# A two-helix minibinder against Symbiodinium PP5

Our target is the PP5 protein from Symbiodinium, possibly just one domain of it: MAEAERVRQQGNMAVKAGHWREAIEFYTQALGLVGMHTGCREHALILGNRCHCYMRLGRHGDARADAERAVEVDPTYTKGLYRLALCQKELSDLAGAWESATRAAALEPTNPEISVLQATIARLEG

And here is our starting binder, 63 residues long: MSEEEELIRAMRQLQARALRHARRTGTPVDLPPVDDDSLPVVARWADQAAELWDAEDFDEEDQ

Folding the sequences together gives this model.
């Protein structure tokens, strides 16, 4: 587990440098190292970070897959639901985006990031 | 409070956080207005909010 944490930190450093492809490679390596012995939370967080990198590259389908998996492994990962909604919005799945954002809002009802996302989705649908 | 008033309050909260982040990091900011709830403005705030929330994940590793 210490090795997986080191590799994840290398991914974080690549993100801070704007090296999205390099970050994805590190997060993919970290996912392989965590296996079934790691808690759902850490697994979900690595997937959420890789989702972010895919979004920065404009690879919205890959991003959605990671966000979907992250919320599957940890259904209380509010930021994962938020990222899933972002991916769904970019893919024009507005019904899915609304559902995911609403689930995130149920977990954090006063979160301003979720509020402006919901408002955007509603206006796009309208 | 109306849905529009709640949305404007959310945008003002995000403005305050974005300004604090910019001051902390020394980065310039170009932020949307906070008293306009039209789609183009709210969408820009959604993009800005996503960047602010993502920055928390990576900036905290520096501590």
């Amino acid at each position: 587990m210490a090795e997986a944490e080191r590799v994840r930190q290398q991914g974080n450093m690549a993100v801070k440098a704007g090296h999205w492809r390099e970050a994805i490679e590190f997060y993919t390596q970290a996912l392989g190292l965590v296996g079934m012995h790691t808690g759902c939370r850490e697994h979900a967080l690595i997937l959420g970070n890789r989702c972010h990198c895919y979004m920065r590259l404009g690879r919205h389908g890959d991003a959605r897959a990671d966000a979907e998996r992250a919320v599957e492994v940890d259904p209380t990962y509010t930021k994962g639901l938020y990222r899933l909604a972002l991916c769904q919005k970019e893919l024009s799945d507005l019904a899915g985006a609304w559902e995911s954002a609403t689930r995130a809002a149920a977990l954090e009802p006063t979160n301003p990031e979720i509020s402006v996302l919901q408002a955007t989705i509603a206006r796009l649908e309208g | 409070m109306s849905e529009e008033e709640e949305l404007i309050r959310a945008m003002r909260q995000l403005q305050a956080r974005a300004l604090r982040h910019a001051r902390r990091t020394g980065t310039p900011v170009d932020l949307p207005p906070v008293d306009d709830d039209s789609l183009p403005v709210v969408a820009r705030w959604a993009d800005q909010a996503a960047e602010l929330w993502d920055a928390e994940d990576f900036d905290e590793e520096d501590q």

Let's look at the site. At one end, the target offers a largely nonpolar helical surface running from P112 to L124, with an acid at E113. At the other, it is polar and basic, with N12, H52, K79 and R83. The binder's first helix rests around the target's P112 and V116, while its second spans both regions.

Every structure and change in binding here comes from computer modelling, with nothing measured. Each round mutates the binder, starting from the best design so far, the current lead.

## The helices around the target's V116

Round one combines A46P and E61W. A46 rests against the target's V116, while E61, in the tail, has no lasting partner. In silico, affinity falls far below that of the starting design. No reliable binding pose emerges. I suspect the proline, which cannot donate the backbone hydrogen bond a helix needs, but we can't separate the two mutations.

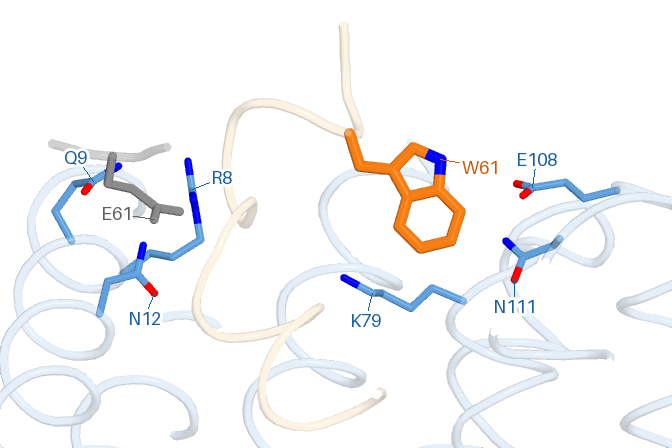
E61W overlaid on the earlier pose near the target's R8, Q9 and N12, with the old side chain gray, the new one orange and target residues blue. These views use one predicted model apiece and draw its polar contacts as dashes; the text counts only contacts that most of the models share.

Round two brings R17Q and D62H. R17 forms a salt bridge with the target's E113, and D62 has no steady contact. Adding this pair should make binding little different, so we keep the lead. Q17 only grazes the target's P112 and E113, and H62 finds no partner. That salt bridge appears dispensable.

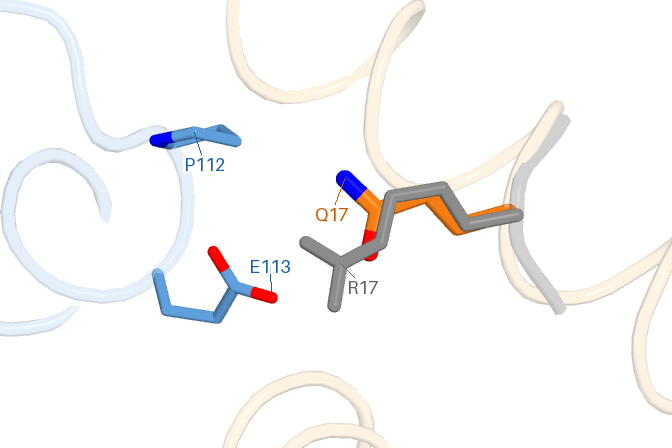
R17Q beside the target's P112 and E113.

Next come L14H and D54Y. L14 nestles against the target's P112, E113 and V116. D54 hydrogen-bonds to the target's H52 and pairs with its R83. Our note on this variant: probably a much worse binder. The model cannot place it with confidence. We have made a greasy contact more polar and removed an acid from a basic patch, and either could be responsible.

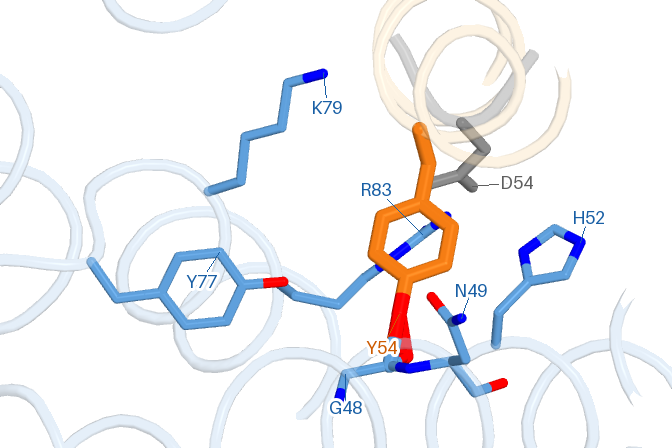
D54Y among the target's N49, H52, K79 and R83.

Round four is L7W with D57E. L7 lies on the target's V116 and A119, and D57 forms salt bridges with its K79 and R83. Once these are in the sequence, predicted affinity is much lower. W7 keeps the leucine's partners, but E57 loses R83. The binder's M11 now touches V116, its V42 no longer does, and its E56 sits near the like-charged E113. The larger side chains may be shifting both helices.

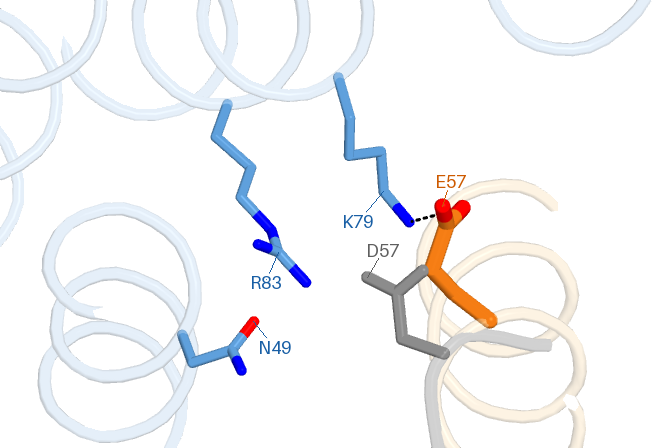
D57E with the target's N49, K79 and R83.

Now take Q13H and L14D. Q13 touches the target's P112, and L14 covers P112, E113 and V116. What happens to modelled binding is that it drops steeply, and no dependable pose remains. Aspartate would put a negative charge against nonpolar side chains and beside the acidic E113, a plausible cause, though Q13H may contribute.

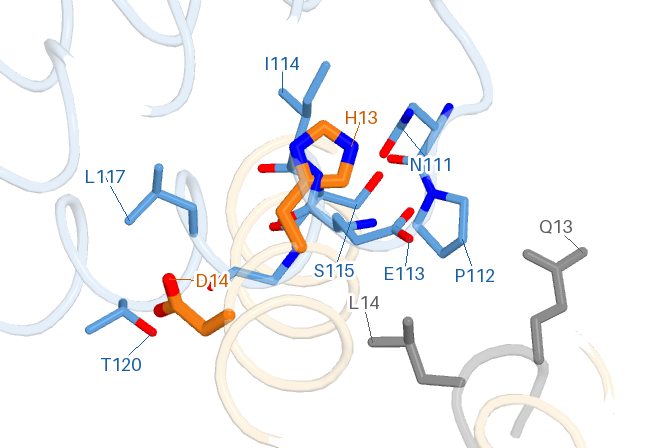
L14D and Q13H overlaid on the earlier pose by the target's P112, E113 and V116.

In round six we have R17K, at the salt bridge to the target's E113, and A46R, at the contact with its V116. Computed affinity declines sharply against the current lead, with the pose unresolved. Lysine keeps the charge, and glutamine was tolerated there, so the likelier trouble is a long, charged arginine in an alanine's space.

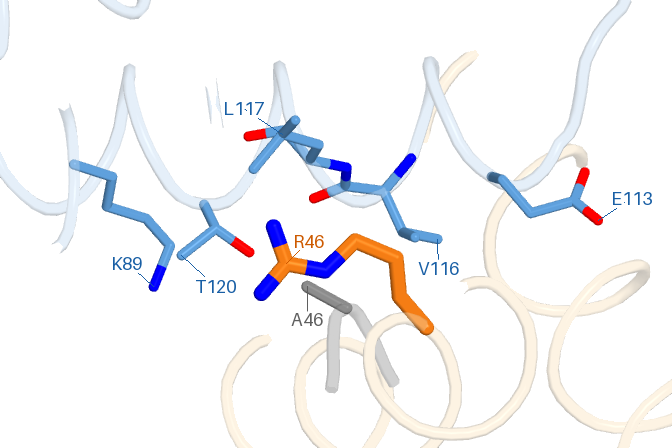
A46R overlaid on the earlier pose near the target's K89, V116, L117 and T120.

## Along the second helix

Round seven pairs A43E with D57Q. A43 just brushes the target's T120, and D57 pairs with its K79 and R83. These mutations should leave binding about the same, and we don't keep them. E43 leans on T120, while Q57 hydrogen-bonds to the target's N49, K79 and R83. The binder's D54 and E61 gain salt bridges to the target's K79 and R8, but its V42 and W45 lose packing. Gains and losses seem to cancel.

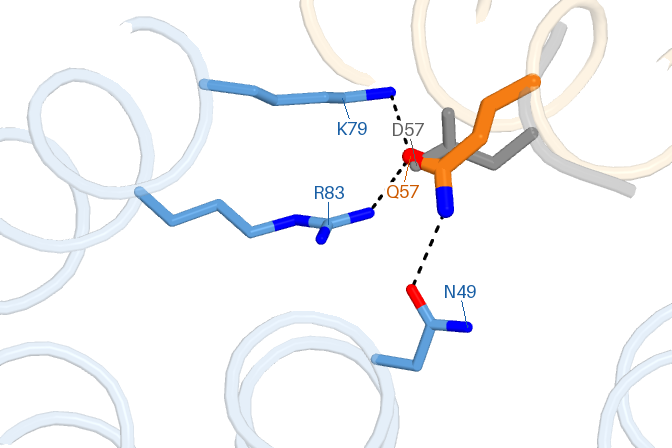
D57Q with the target's N49, K79 and R83.

We stay at those positions for A43L and D57E, again starting from a light touch on the target's T120 and salt bridges to its K79 and R83. The verdict is probably a worse binder. L43 meets T120, and E57 holds both bridges. However, the binder's L39 loses the target's R123, and its V42 loses V116 and a backbone hydrogen bond to T120. Perhaps the leucine displaces its neighbours.

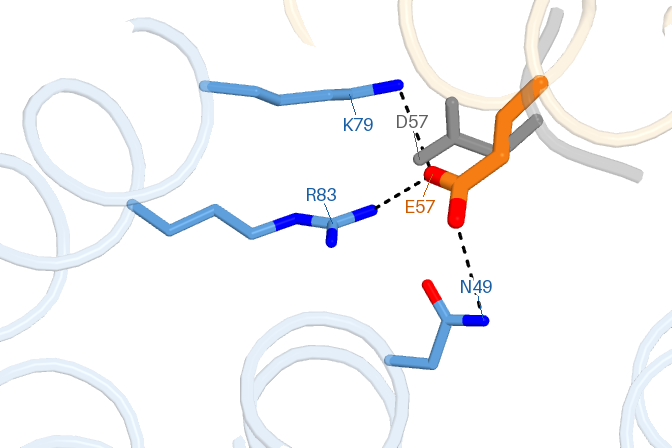
D57E facing the target's N49, K79 and R83.

Round nine puts A43L, next to the target's T120, together with W53N. W53 spreads across the target's K79, Y82, N111, E113 and I114, with a backbone hydrogen bond involving K79. With both in place, affinity is expected to be far lower. No convincing complex forms in the model. Asparagine is too small to cover what the tryptophan does, which likely adds to any cost of L43.

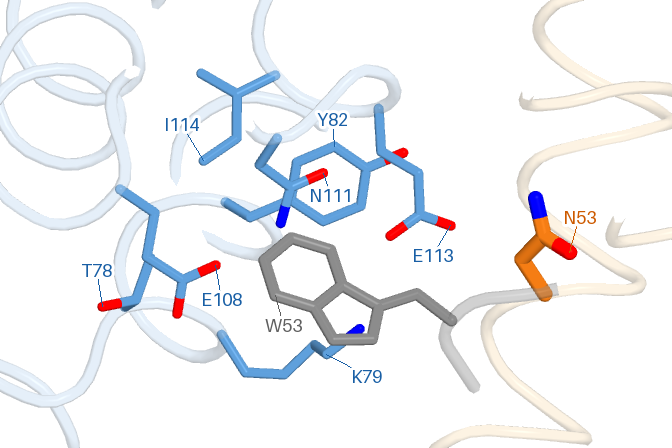
W53N among the target's K79, Y82, N111, E113 and I114.

Then we have R17P and E61M. R17 pairs with the target's E113, and E61 is unengaged. Predicted binding goes down a long way, again without a trustworthy pose. Since losing that salt bridge was tolerated earlier, I would look first to proline distorting the first helix.

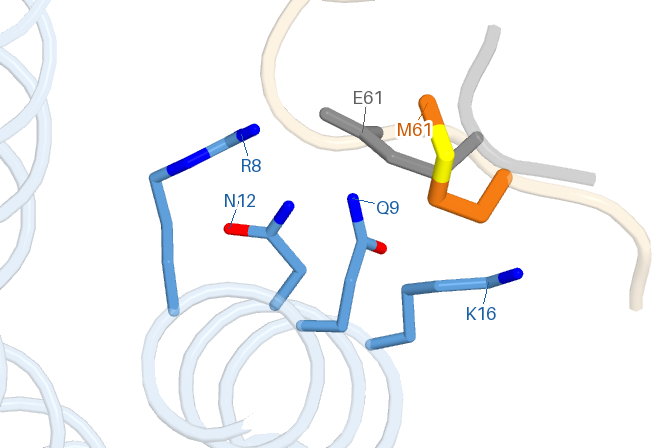
E61M overlaid on the earlier pose near the target's R8, Q9, N12 and K16.

## The edges of the site

Round eleven introduces A10R and E61K. A10 sits on the target's P112, while E61 has no fixed partner. In silico, affinity ends up far below the current lead's. Yet R10 reaches the target's T110, P112 and S115 and hydrogen-bonds to the T110 backbone, while K61 stays free. The contacts don't explain this result, though extra positive charge may suit a basic site poorly.

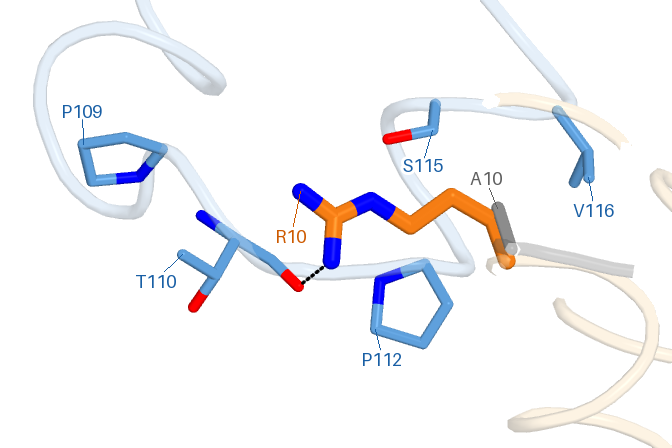
A10R by the target's T110, P112 and S115.

Round twelve tries A10H, again over the target's P112, with F58Y. F58 lies against the target's N12, V15, N49 and H52. Adding these should make binding tighter, and this becomes the current lead. H10 keeps P112 and hydrogen-bonds to the target's S115. Y58 trades N49 for K16 and hydrogen-bonds to H52. The binder's Q13 leaves P112, and its E56 nears E113. Both new rings combine packing with a polar bond, so either could supply the gain.

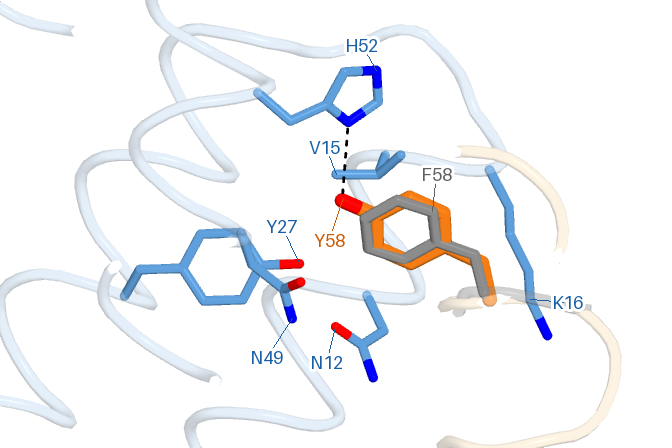
F58Y among the target's N12, V15, K16, N49 and H52.

From that new lead, we make L39A and A43Q. L39 rests on the target's R123 and L124, and A43 skims its T120. We mark this one as probably a weaker binder. A39 keeps R123 but cannot reach L124. Q43 contacts T120, and the binder's V42 gives up V116 for R123. Lost nonpolar packing is a reasonable explanation.

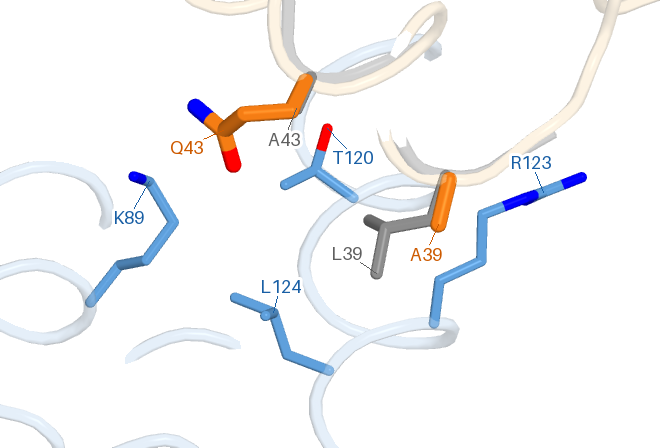
L39A and A43Q near the target's T120, R123 and L124.

Round fourteen changes the first helix with I8L and H21F. Neither old residue has a steady contact with the target. Once they are replaced, predicted affinity is higher, and we carry both forward. The new residues don't engage the target either. Elsewhere, the binder's D54 gains a salt bridge to the target's K79, its D57 loses R83, and its W53 loses I114. Those shifts hardly explain the gain. A steadier fold might, as leucine favors helices more than isoleucine does.

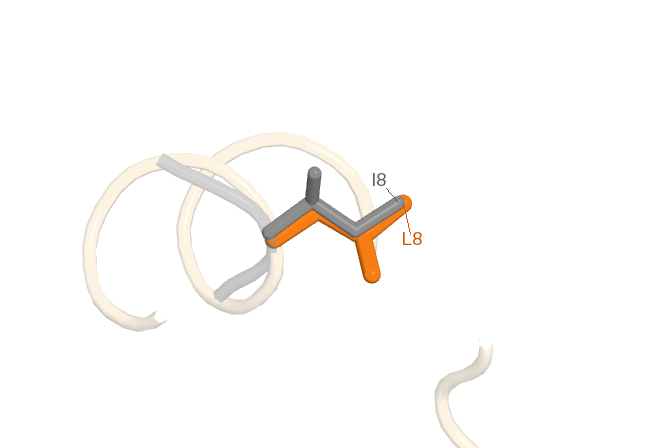
I8L, with no target residue close enough to draw.

## The basic patch and the tail

Next are A50N and E61D. A50 packs against the target's Y82, with a backbone hydrogen bond between them. In this lead, E61 pairs with the target's R8 and hydrogen-bonds to its N12. Modelled binding goes down. N50 keeps Y82 and also touches the target's L86, while the shorter D61 keeps only N12. The lost bridge may matter, or asparagine may suit a helix and these nonpolar neighbours less well than alanine.

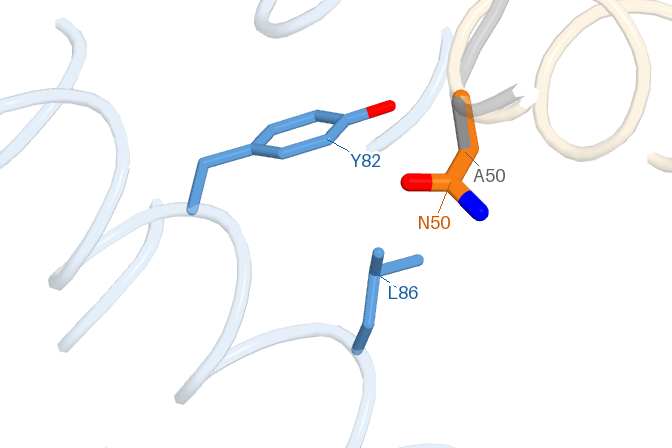
A50N beside the target's Y82 and L86.

Round sixteen combines T25Q and D54E. T25 has no regular partner on the target. D54 hydrogen-bonds to the target's H52 and bridges to its K79 and R83. Computed affinity falls well below the current lead's, by a large margin. With no reliable pose to inspect, we can't say why such modest substitutions cost so much.

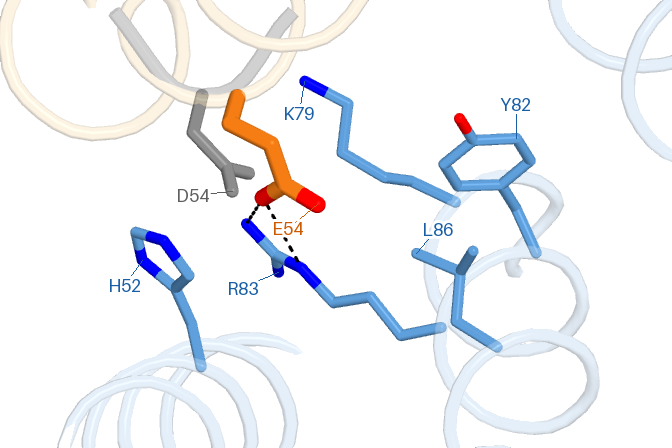
D54E near the target's H52, K79, Y82 and R83.

Now D54E appears with E61G. D54 engages the target's H52, K79 and R83, and E61 its R8 and N12. This pair should tighten binding, and it becomes the current lead. E54 keeps both salt bridges and its packing on H52, without the hydrogen bond. G61 touches nothing steadily, and the binder's D62 leaves the target's K16, but its Q63 gains backbone hydrogen bonds with R8 and N12. Glycine's flexibility may let the tail settle differently. So glutamate can work at 54, and the previous result presumably depended on its company.

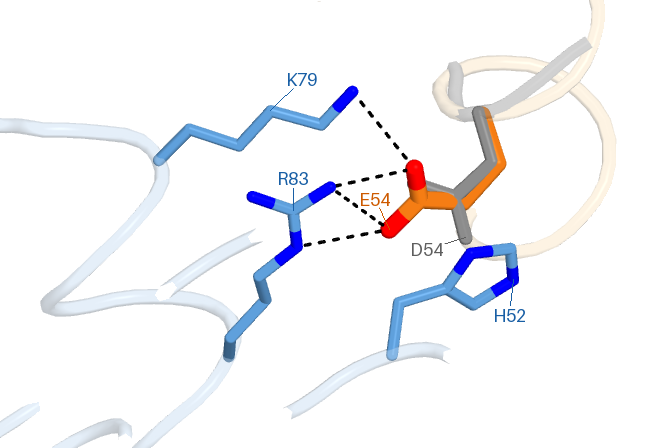
D54E with the target's H52, K79 and R83.

Round eighteen brings E51R and the reversal E54D. E51 forms a salt bridge with the target's R56, while E54 pairs with its K79 and R83. The assessment is probably a worse binder. R51 finds no partner, and D54 regains the H52 hydrogen bond but loses K79. The binder's Q63 also lets go of the target's R8 and N12. Weaker charge pairing with this basic patch is the likely cost.

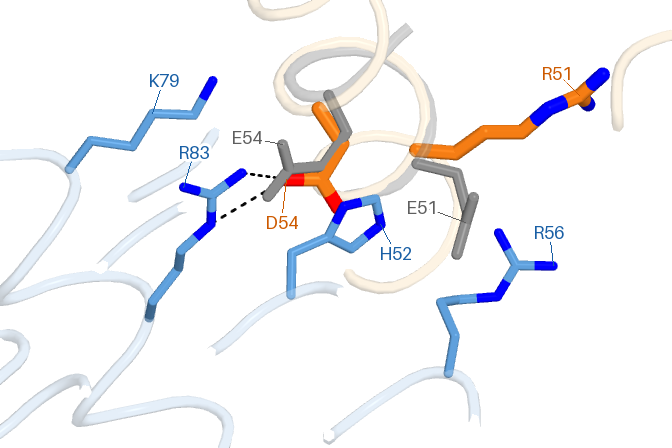
E54D and E51R facing the target's H52, R56, K79 and R83.

In round nineteen we take A43L, at the edge of the target's T120, with Y58F. Y58 lies on the target's N12, V15, K16 and H52, hydrogen-bonding to H52. With these in the sequence, affinity is predicted to be much lower. F58 loses that bond and trades K16 for N49. L43 meets T120, but the binder's V42 loses its hydrogen bond there and its A46 leaves V116. New contacts from the binder's Q13 and D62 apparently don't compensate. Both the missing hydroxyl and crowding at 43 could contribute.

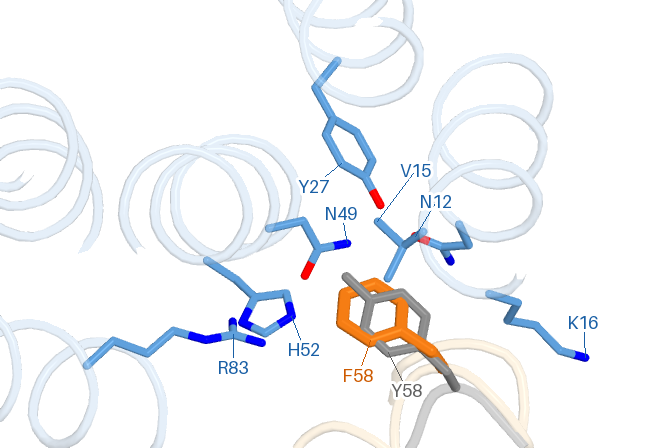
Y58F among the target's N12, V15, K16, N49 and H52.

## What this target wants

Our best design comes from round seventeen and carries I8L, A10H, H21F, D54E, F58Y and E61G. Its interface is modelled with confidence, and it is predicted to bind far better than the start.

Here is its sequence: MSEEEELLRHMRQLQARALRFARRTGTPVDLPPVDDDSLPVVARWADQAAELWEAEDYDEGDQ

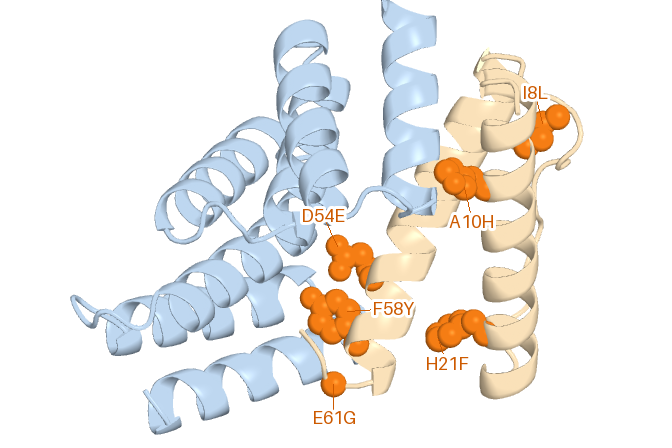
The final complex, with the target pale blue, the binder pale orange and side chains that differ from the start as orange spheres.

Because the mutations came in pairs, what we learn about single positions is inference. Along the target's P112 to L124 surface, the predictions favor nonpolar packing from the binder's L7, L14, L39, V42 and W45, with small residues at 46 and 50. In the middle, they favor keeping the broad ring of W53 against the target's K79 and Y82.

At the edges, they favor rings that can hydrogen-bond: the binder's H10 to the target's S115, and its Y58 to H52. Facing the target's R56, K79 and R83, they favor acids at binder positions 51, 54 and 57, although glutamine seems acceptable at 57, as it does at 17. L8, F21 and a flexible G61 accompany predicted gains without steadily touching the target.

The predictions argue against prolines within the helices, polar replacements for L14, leucine at 43, and arginine at 10, 46 or 51. They also warn us that a side chain can gain contacts while the design as a whole loses ground, so always check what happens to its neighbours.